# Nanobody substitutions at the surface of a MarR family regulator

The surface covered by this nanobody (VHH) comprised the end of one helix, the short loop and strand that follow it, and one face of a later helix. It belonged to a MarR family transcriptional regulator from Actinomycetota, and the sequence used may be one domain of that protein. All structures and binding effects described here came from computation, not from measurement.

Target sequence: METETAREAELASALRLSVMRLSRRMRQERSSRLTPTQTSALATLERHGPMTLGEIAAHERVQPPSMTRVIAHLAVTGLVERRPHPTDGRQVIAEVTEAGRALLEDDRRRRDEWLTDRLAELSLEEIAALNRAAPILDALAGS

Starting nanobody: EVQLVESGGGVVQPGGSLRLSCVASRISFDLYYMAWYRQTPGNQRDWLATIIRNGAASYADSVKGRFTVSRDNAKNTVYLQMNSLRPEDTALYYCRDVERDYWGQGTLVTVSS

Predicted complex (target, then binder):
């Protein structure tokens, strides 16, 4: 009983550190020099479609003036289009461009290629363990 | 370091066409994430078009349907085809490697009636 709780605590600590380190390392394999906030905003628009700047700011949990600067940068580099809101001229709608989608796909591809190369250094047993772990990690993040 | 060289600017009448080129001058870098801008005196550079390695492109509303960005990866060159030119298209045109933030010197386009 006490041994099982101690084992779970050790696993929780190990998972926290390992997942954090791996996630950070994969982010270093991006093809562009976008900031994390710029990348996240672009990905949100890709996933959810057109959004007002206020909606993006709320989703990303950043202040609206910060999101205005983020979207302005993405627009002047061709990754996002901005349009007036159809019924409220004070609001702006942002939408990812074809170029923005292509850049996100390239970033994802580079990270996947890096990870695949690292996985090739593992034993068959280690690969099998990761295959079993992946859906468990997904479930932990989703609940 | 990379030098970007634009060419193809010149004088053209309204309704005419020009094709601009942008070439990396020193090291054969893939032109991953490239964009075209233009600038008139006293104003900021205006974004016109962006092209990604796979050919995906985006355009400012002011040039959609008239300008086309393209690339020839074998020549390490990016192009801007400008059709139906108007006097307001008169500007200094720049290409930019957006990832590395490198700019060319610009090529002048004059559309005069």
């Amino acid at each position: 009983m006490e041994t099982e709780t101690a084992r779970e605590a050790e696993l929780a600590s190990a998972l926290r550190l390992s997942v954090m380190r791996l996630s950070r390392r994969m982010r270093q394999e991006r093809s562009s020099r976008l900031t994390p906030t710029q990348t996240s905003a672009l990905a949100t628009l890709e996933r959810h479609g057109p959004m007002t700047l206020g909606e993006i700011a709320a989703h990303e949990r950043v202040q609206p003036p910060s999101m205005t600067r983020v979207i302005a940068h993405l627009a002047v580099t061709g990754l996002v289009e901005r349009r007036p809101h159809p019924t409220d001229g004070r609001q702006v709608i942002a939408e990812v461009t074809e170029a923005g989608r292509a850049l996100l796909e390239d970033d994802r591809r580079r990270r996947d290629e890096w990870l695949t190369d690292r996985l090739a250094e593992l034993s068959l047993e280690e690969i099998a363990a990761l295959n079993r772990a992946a859906p468990i990690l997904d479930a932990l993040a989703g609940s | 370091e990379v030098q970007l060289v634009e060419s193809g600017g010149g004088v053209v009448q309204p309704g005419g066409s020009l094709r601009l080129s942008c070439v990396a001058s020193r090291i054969s870098f893939d032109l991953y994430y490239m964009a075209w801008y233009r600038q008139t005196p006293g104003n900021q550079r205006d974004w016109l078009a962006t092209i990604i390695r796979n050919g995906a492109a985006s355009y400012a509303d002011s040039v959609k349907g008239r300008f086309t960005v393209s690339r020839d990866n074998a020549k390490n060159t990016v192009y801007l085809q400008m059709n139906s030119l108007r006097p307001e298209d008169t500007a200094l045109y720049y290409c930019r490697d957006v990832e590395r933030d490198y700019w060319g010197q610009g090529t002048l386009v004059t559309v005069s009636s």

Residues are numbered sequentially along each chain, not by an antibody scheme. In the starting model, the nanobody's framework and binding loops (CDRs) gathered around target Val76, Thr77, Gly78 and Leu79. Binder Tyr37, Thr50 and Ser58 hydrogen-bonded to the backbone of this segment, and Trp47 lay against it. CDR2 extended along the target helix from Glu98 to Asp106, while framework Lys64 formed a salt bridge with target Glu81.

Each mutant was made from, and compared with, the incumbent, meaning the best design up to that point. Substitutions are always in the binder.

## 1. p.Arg53Glu

The CDR2 substitution p.Arg53Glu caused a large predicted loss. Arg53 had formed a salt bridge with target Asp106 while lying near the like charges of Arg109 and Arg110. Glutamate might have suited those arginines, but the mutant could not be placed confidently on the target. Repulsion from Asp106 may have outweighed any attraction.

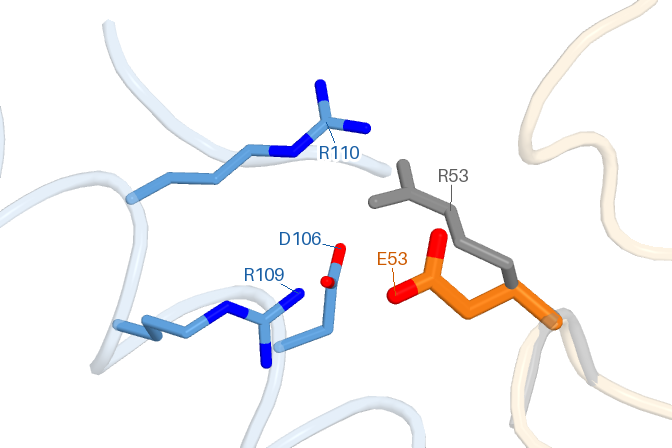
Close-up of p.Arg53Glu laid onto the incumbent's pose, with the old side chain in gray, the new one in orange, and target Asp106, Arg109 and Arg110 in blue. Only one of the repeated predictions is pictured each time, with dashes for its possible hydrogen bonds; the discussion ignores those that don't recur across predictions.

## 2. p.Thr50Leu

With p.Thr50Leu, also in CDR2, the modelled interaction became much weaker. Thr50 had hydrogen-bonded to the backbone of target Thr77. Leucine is larger and has no hydroxyl, so it probably fitted poorly against this polar backbone. No reliable binding orientation emerged.

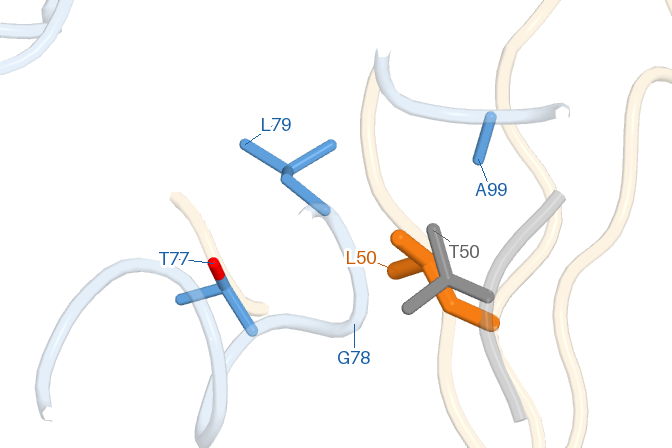
Close-up of p.Thr50Leu with target Thr77, Gly78, Leu79 and Ala99.

## 3. p.Ser58Ala

The p.Ser58Ala mutant ranked far worse. Ser58, in CDR2, had hydrogen-bonded to the backbone of target Gly78 and rested against Thr97. Alanine kept the Thr97 contact but could not make the bond, and binder Trp47 also lost its contact with target Thr77. The hydroxyl therefore appeared to help seat the neighbouring framework on the target.

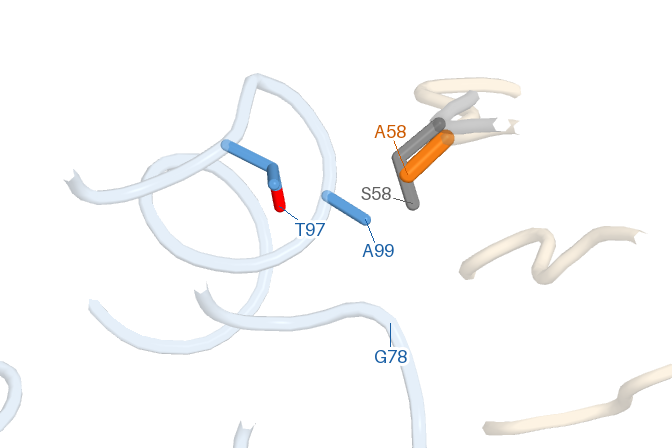
Close-up of p.Ser58Ala with target Gly78, Thr97 and Ala99.

## 4. p.Tyr33Thr

Predicted binding was sharply reduced by p.Tyr33Thr in CDR1. Tyr33 had hydrogen-bonded to target Thr77 and packed against Leu79 and Leu103, whereas the mutant's placement was uncertain. Threonine retains a hydroxyl, but its short side chain may have been too small and polar to cover this hydrophobic patch.

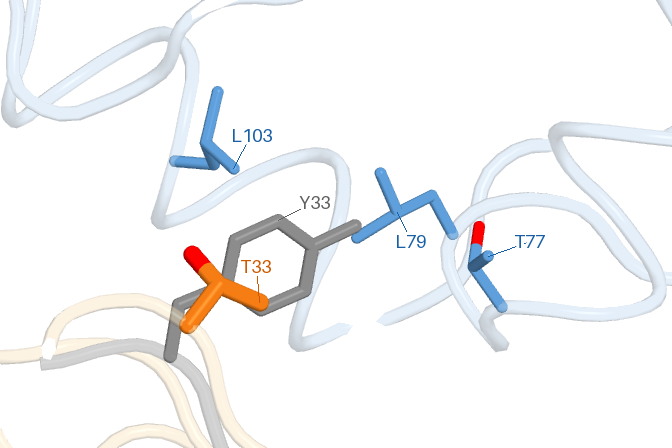
Close-up of p.Tyr33Thr with target Thr77, Leu79 and Leu103.

## 5. p.Ser58Asp

The predicted effect of p.Ser58Asp was strongly negative, and the model no longer settled on a complex. Unlike serine, a charged aspartate cannot donate a hydrogen bond to a backbone carbonyl, the likely partner on target Gly78. It also brought negative charge into the neighbourhood of target Glu81 and Glu98, which may have added to the cost.

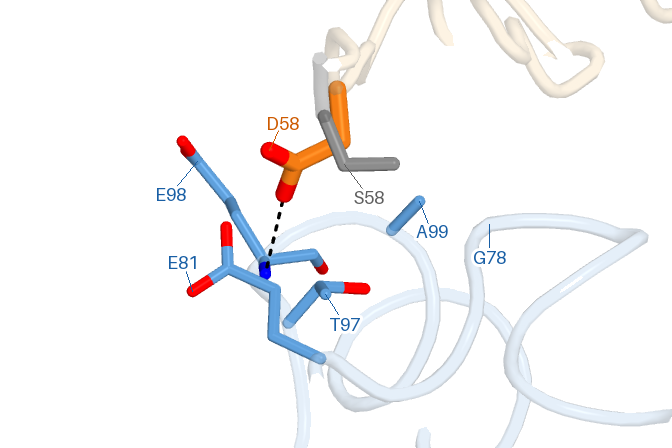
Close-up of p.Ser58Asp with target Gly78, Glu81, Thr97, Glu98 and Ala99.

## 6. p.Ile52Ala

A large predicted loss followed p.Ile52Ala in CDR2. Ile52 had lain against target Ala99, Ala102 and Leu103, a nonpolar helix face. The mutant lacked a dependable binding geometry, plausibly because a methyl group could not fill the space above the small target alanines.

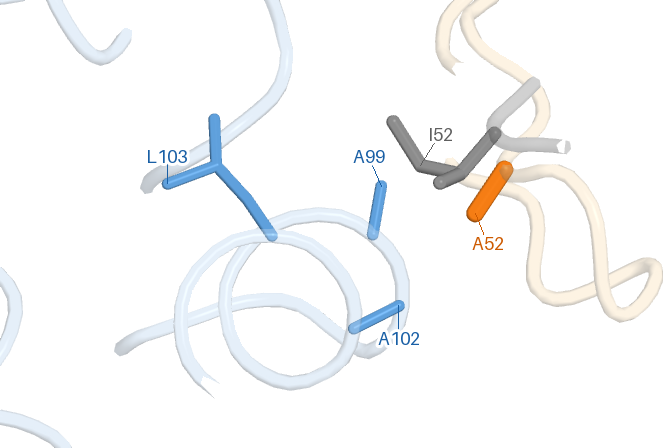
Close-up of p.Ile52Ala with target Ala99, Ala102 and Leu103.

## 7. p.Thr50Asp

The p.Thr50Asp mutant ranked far below the incumbent. Aspartate is close to threonine in size, but it replaced the hydroxyl that bonded to the backbone of target Thr77 with a carboxylate. As with leucine, the complex was poorly defined, suggesting that polarity alone did not satisfy this position.

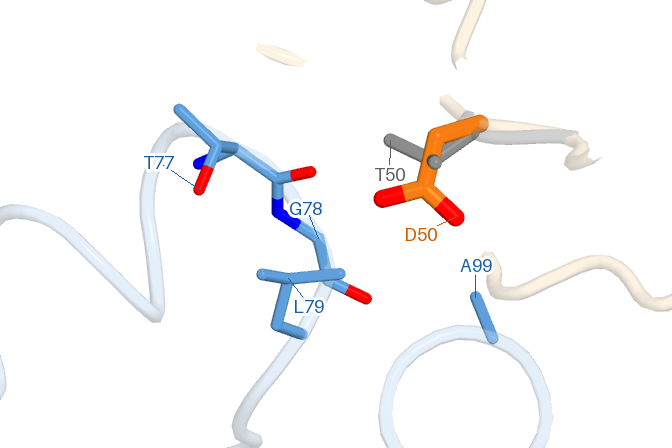
Close-up of p.Thr50Asp laid onto the incumbent's pose, with target Thr77, Gly78, Leu79 and Ala99.

## 8. p.Tyr32Leu

Predicted binding was essentially unchanged by p.Tyr32Leu in CDR1. Tyr32 had only grazed target Arg110, whereas leucine packed against target Ser31, Ser32 and Leu103. Meanwhile, binder Tyr33 lost its hydrogen bond to target Thr77. These changes may have offset one another, and the substitution was not retained.

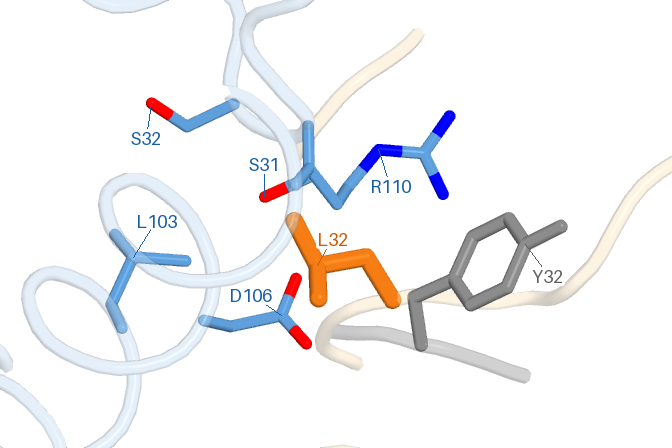
Close-up of p.Tyr32Leu with target Ser31, Ser32, Leu103, Asp106 and Arg110.

## 9. p.Tyr32Gln

The modelled interaction became weaker with p.Tyr32Gln. Glutamine turned the marginal contact with target Arg110 into a hydrogen bond and touched Ser31, but did not reach Leu103 as leucine had. Elsewhere, binder Asp61 came close to the like charge of target Glu81. These contacts did not clearly explain the loss, although an exposed hydrogen bond often adds little because it competes with water.

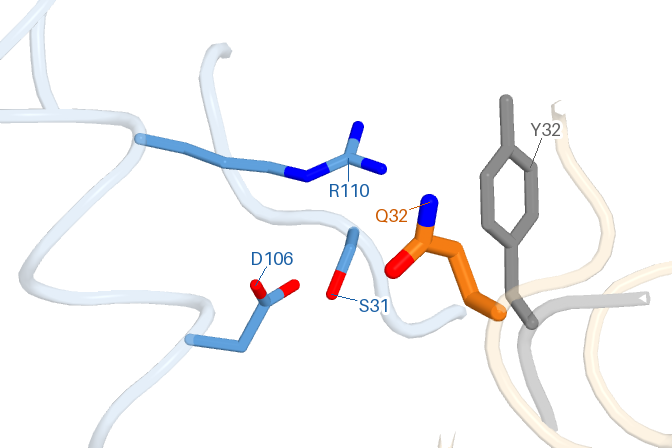
Close-up of p.Tyr32Gln with target Ser31, Asp106 and Arg110.

## 10. p.Thr50Ser

For p.Thr50Ser, the predicted effect was strongly negative. Serine kept a hydroxyl that could in principle bond to the backbone of target Thr77, yet no trustworthy pose was obtained. Threonine's methyl group may have filled space or held the hydroxyl in position. Together with the leucine and aspartate mutants, this suggested a need for both the shape and the chemistry of threonine.

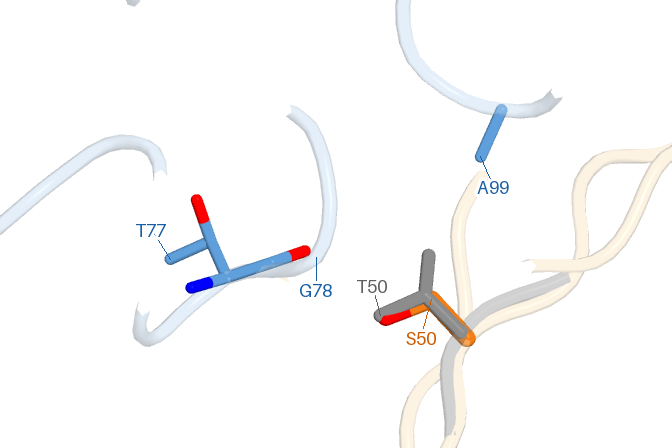
Close-up of p.Thr50Ser laid onto the incumbent's pose, with target Thr77, Gly78 and Ala99.

## 11. p.Val98Ser

In CDR3, p.Val98Ser greatly reduced predicted binding. Val98 had packed against target Thr77, while the serine mutant had no well-defined position on the target. A smaller, polar side chain probably gave up nonpolar cover for this central target residue.

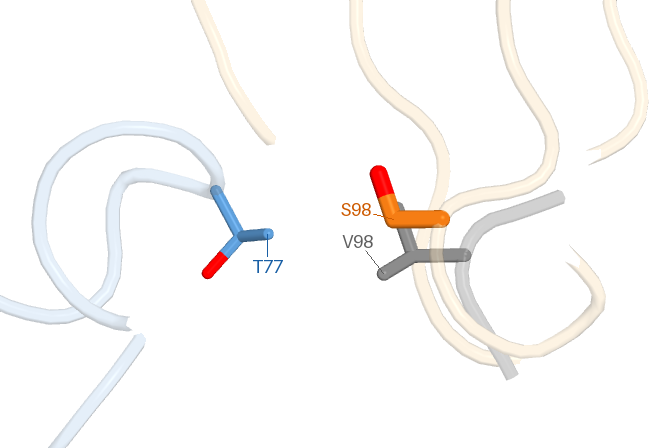
Close-up of p.Val98Ser with target Thr77.

## 12. p.Ala57Val

The CDR2 substitution p.Ala57Val produced a large predicted loss and left the binding mode uncertain. Ala57 had made only glancing contact with target Glu98 and Ala99, so its contacts did not account for the result. A branched side chain might have disturbed the local backbone and, with it, the adjacent Ser58.

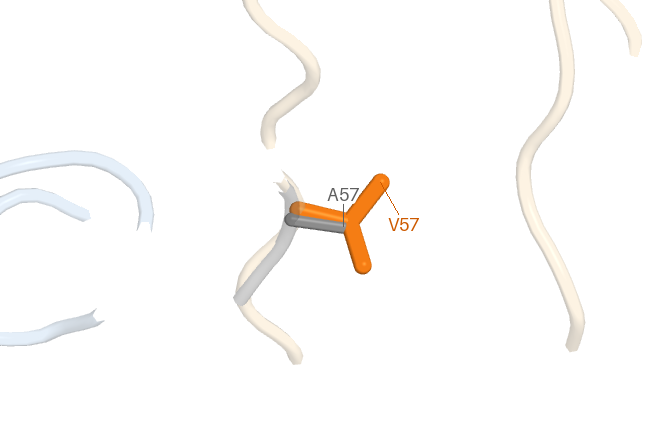
Close-up of p.Ala57Val, with no target residue near enough to be drawn.

## 13. p.Arg53Lys

The p.Arg53Lys mutant ranked about level with the incumbent and was not kept. Lysine preserved the positive charge but made no persistent contact with the target, giving up the salt bridge to Asp106 and the proximity to Arg109 and Arg110. The salt bridge thus appeared dispensable. The earlier loss with glutamate more likely reflected the added negative charge than the missing arginine.

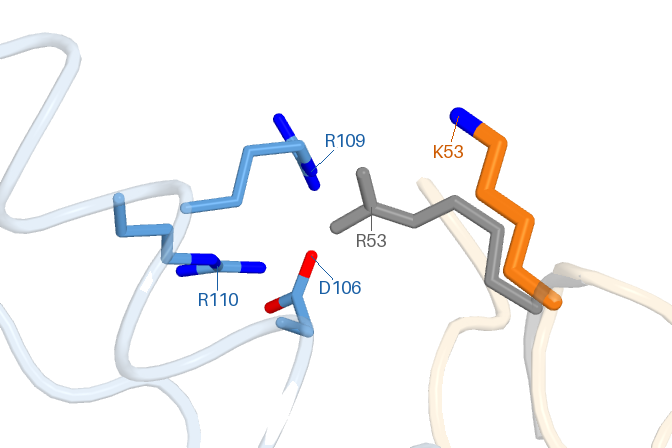
Close-up of p.Arg53Lys with target Asp106, Arg109 and Arg110.

## 14. p.Ser58Thr

With p.Ser58Thr, the modelled interaction was far weaker. Threonine offered a hydroxyl like the one serine had used on the backbone of target Gly78, but the mutant could not be positioned with confidence. Its extra methyl group may have crowded target Thr97 or turned the hydroxyl away. Serine and threonine were therefore not interchangeable at either binder position 50 or 58.

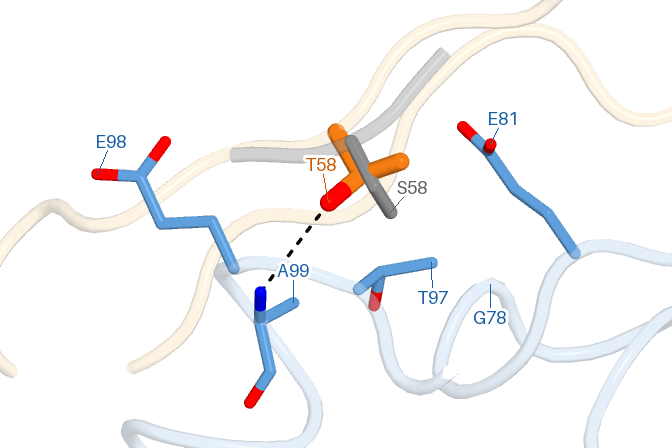
Close-up of p.Ser58Thr with target Gly78, Glu81, Thr97, Glu98 and Ala99.

## 15. p.Glu99Asp

The CDR3 substitution p.Glu99Asp gave a predicted gain, and this mutant became the incumbent. Glu99 had only brushed the target loop formed by Ser31, Ser32 and Arg33. Aspartate packed against Ser32 and Arg33 and hydrogen-bonded to the Arg33 backbone. Since the charge was the same, the shorter side chain probably allowed a closer fit. The gain came even though binder Arg100 moved near the like charge of target Arg33.

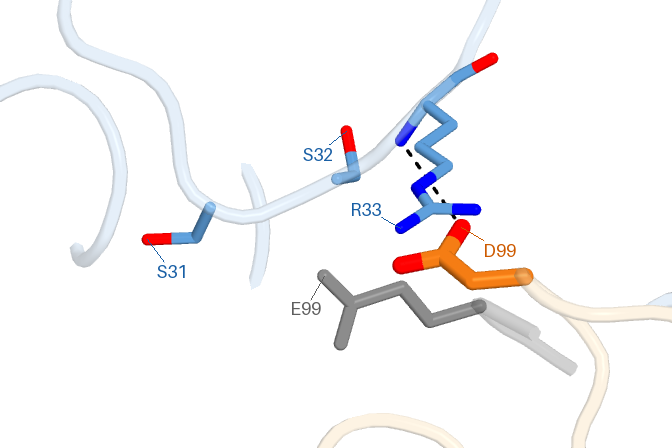
Close-up of p.Glu99Asp with target Ser31, Ser32 and Arg33.

## 16. p.Tyr33Leu

Added to the Asp99 design, p.Tyr33Leu improved predicted binding and was carried forward in the new incumbent. Leucine kept the packing against target Leu79 but gave up tyrosine's Leu103 contact and its hydrogen bond to Thr77. Binder Ile52 also lost contact with target Ala99, and binder Ala56 with target Glu98.

A gain accompanied only by lost contacts was not readily explained. Set beside the earlier threonine mutant, it suggested that sufficient hydrophobic bulk against Leu79 mattered more than a hydroxyl.

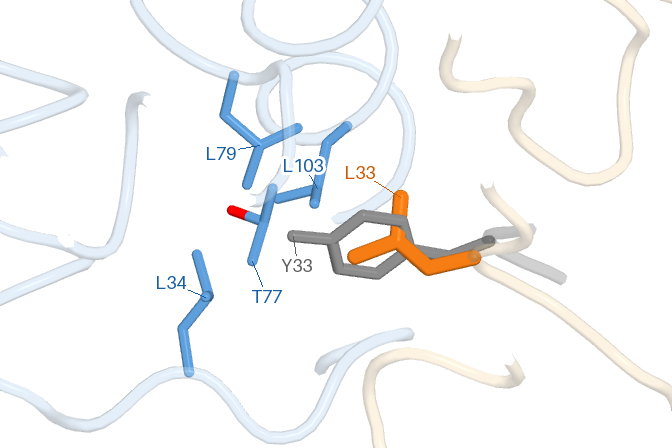
Close-up of p.Tyr33Leu with target Leu34, Thr77, Leu79 and Leu103.

## 17. p.Ser58Gly

Against the incumbent carrying Leu33 and Asp99, p.Ser58Gly ranked far worse. Glycine lost both the hydrogen bond to the backbone of target Gly78 and the packing against Thr97, leaving only a faint contact with Ala99. The results for alanine, aspartate, threonine and glycine all pointed to a site that needed a small, unbranched side chain with a hydroxyl.

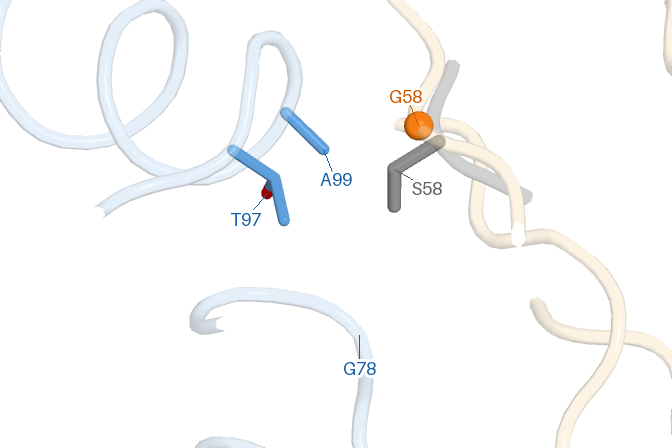
Close-up of p.Ser58Gly with target Gly78, Thr97 and Ala99.

## 18. p.Tyr32Val

The predicted effect of p.Tyr32Val was negative. In this incumbent, Tyr32 was more engaged than at the start, packing against target Ser31, Ser32 and Leu103 and hydrogen-bonding to Asp106. Valine retained only the Ser31 contact, and a new salt bridge between binder Asp30 and target Arg110 did not make up the difference. Like glutamine, and unlike leucine, valine missed Ser32 and Leu103, suggesting that nonpolar reach was useful here.

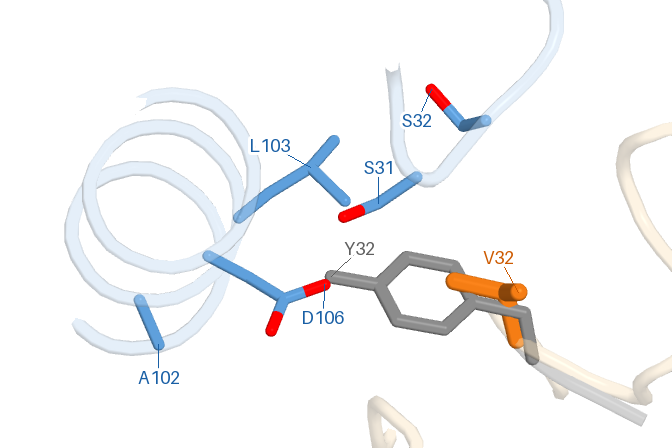
Close-up of p.Tyr32Val with target Ser31, Ser32, Ala102, Leu103 and Asp106.

## The resulting design and the target's preferences

The best design overall was p.Tyr33Leu/p.Glu99Asp. It ranked far better than the starting nanobody, and its interface was predicted with confidence.

Final nanobody: EVQLVESGGGVVQPGGSLRLSCVASRISFDLYLMAWYRQTPGNQRDWLATIIRNGAASYADSVKGRFTVSRDNAKNTVYLQMNSLRPEDTALYYCRDVDRDYWGQGTLVTVSS

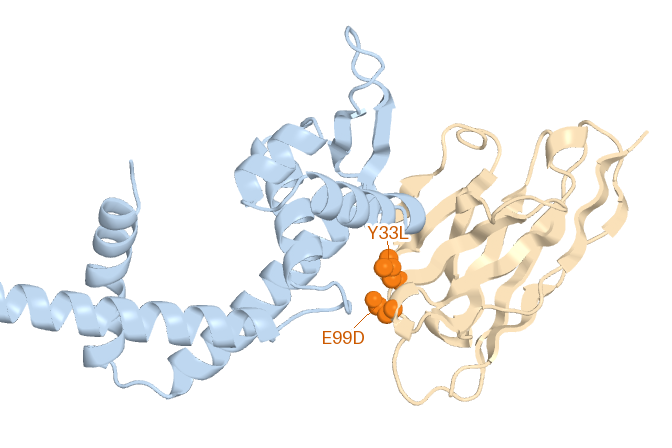
The whole final complex, with the target in pale blue, the binder in pale orange and the side chains that differ from the start as orange spheres.

The predictions favored precisely sized hydrogen-bonding side chains along the target backbone: threonine at binder position 50 for Thr77, and serine at 58 for Gly78. Every replacement tried at these positions caused a large predicted loss. The framework contacts of Tyr37, Trp47 and Lys64 persisted in the final model, but their importance was not tested.

Around this core, the predictions favored hydrophobic side chains, with binder Leu33 against target Leu79, Ile52 against Ala102, and Val98 against Thr77. At the target's Ser31 to Arg33 loop, they favored the shorter acid, aspartate, at binder position 99. Position 32 was best served by tyrosine or, in the starting background, leucine, both of which could reach target Leu103.

The changes to avoid, according to the predictions, were small side chains at binder positions 33, 52 and 98, acids at 50, 53 and 58, valine at 57, and glutamine or valine at 32. New polar contacts with target Arg110 brought no net predicted gain, so close fit at the centre of the interface appeared to matter more than extra bonds at its edge.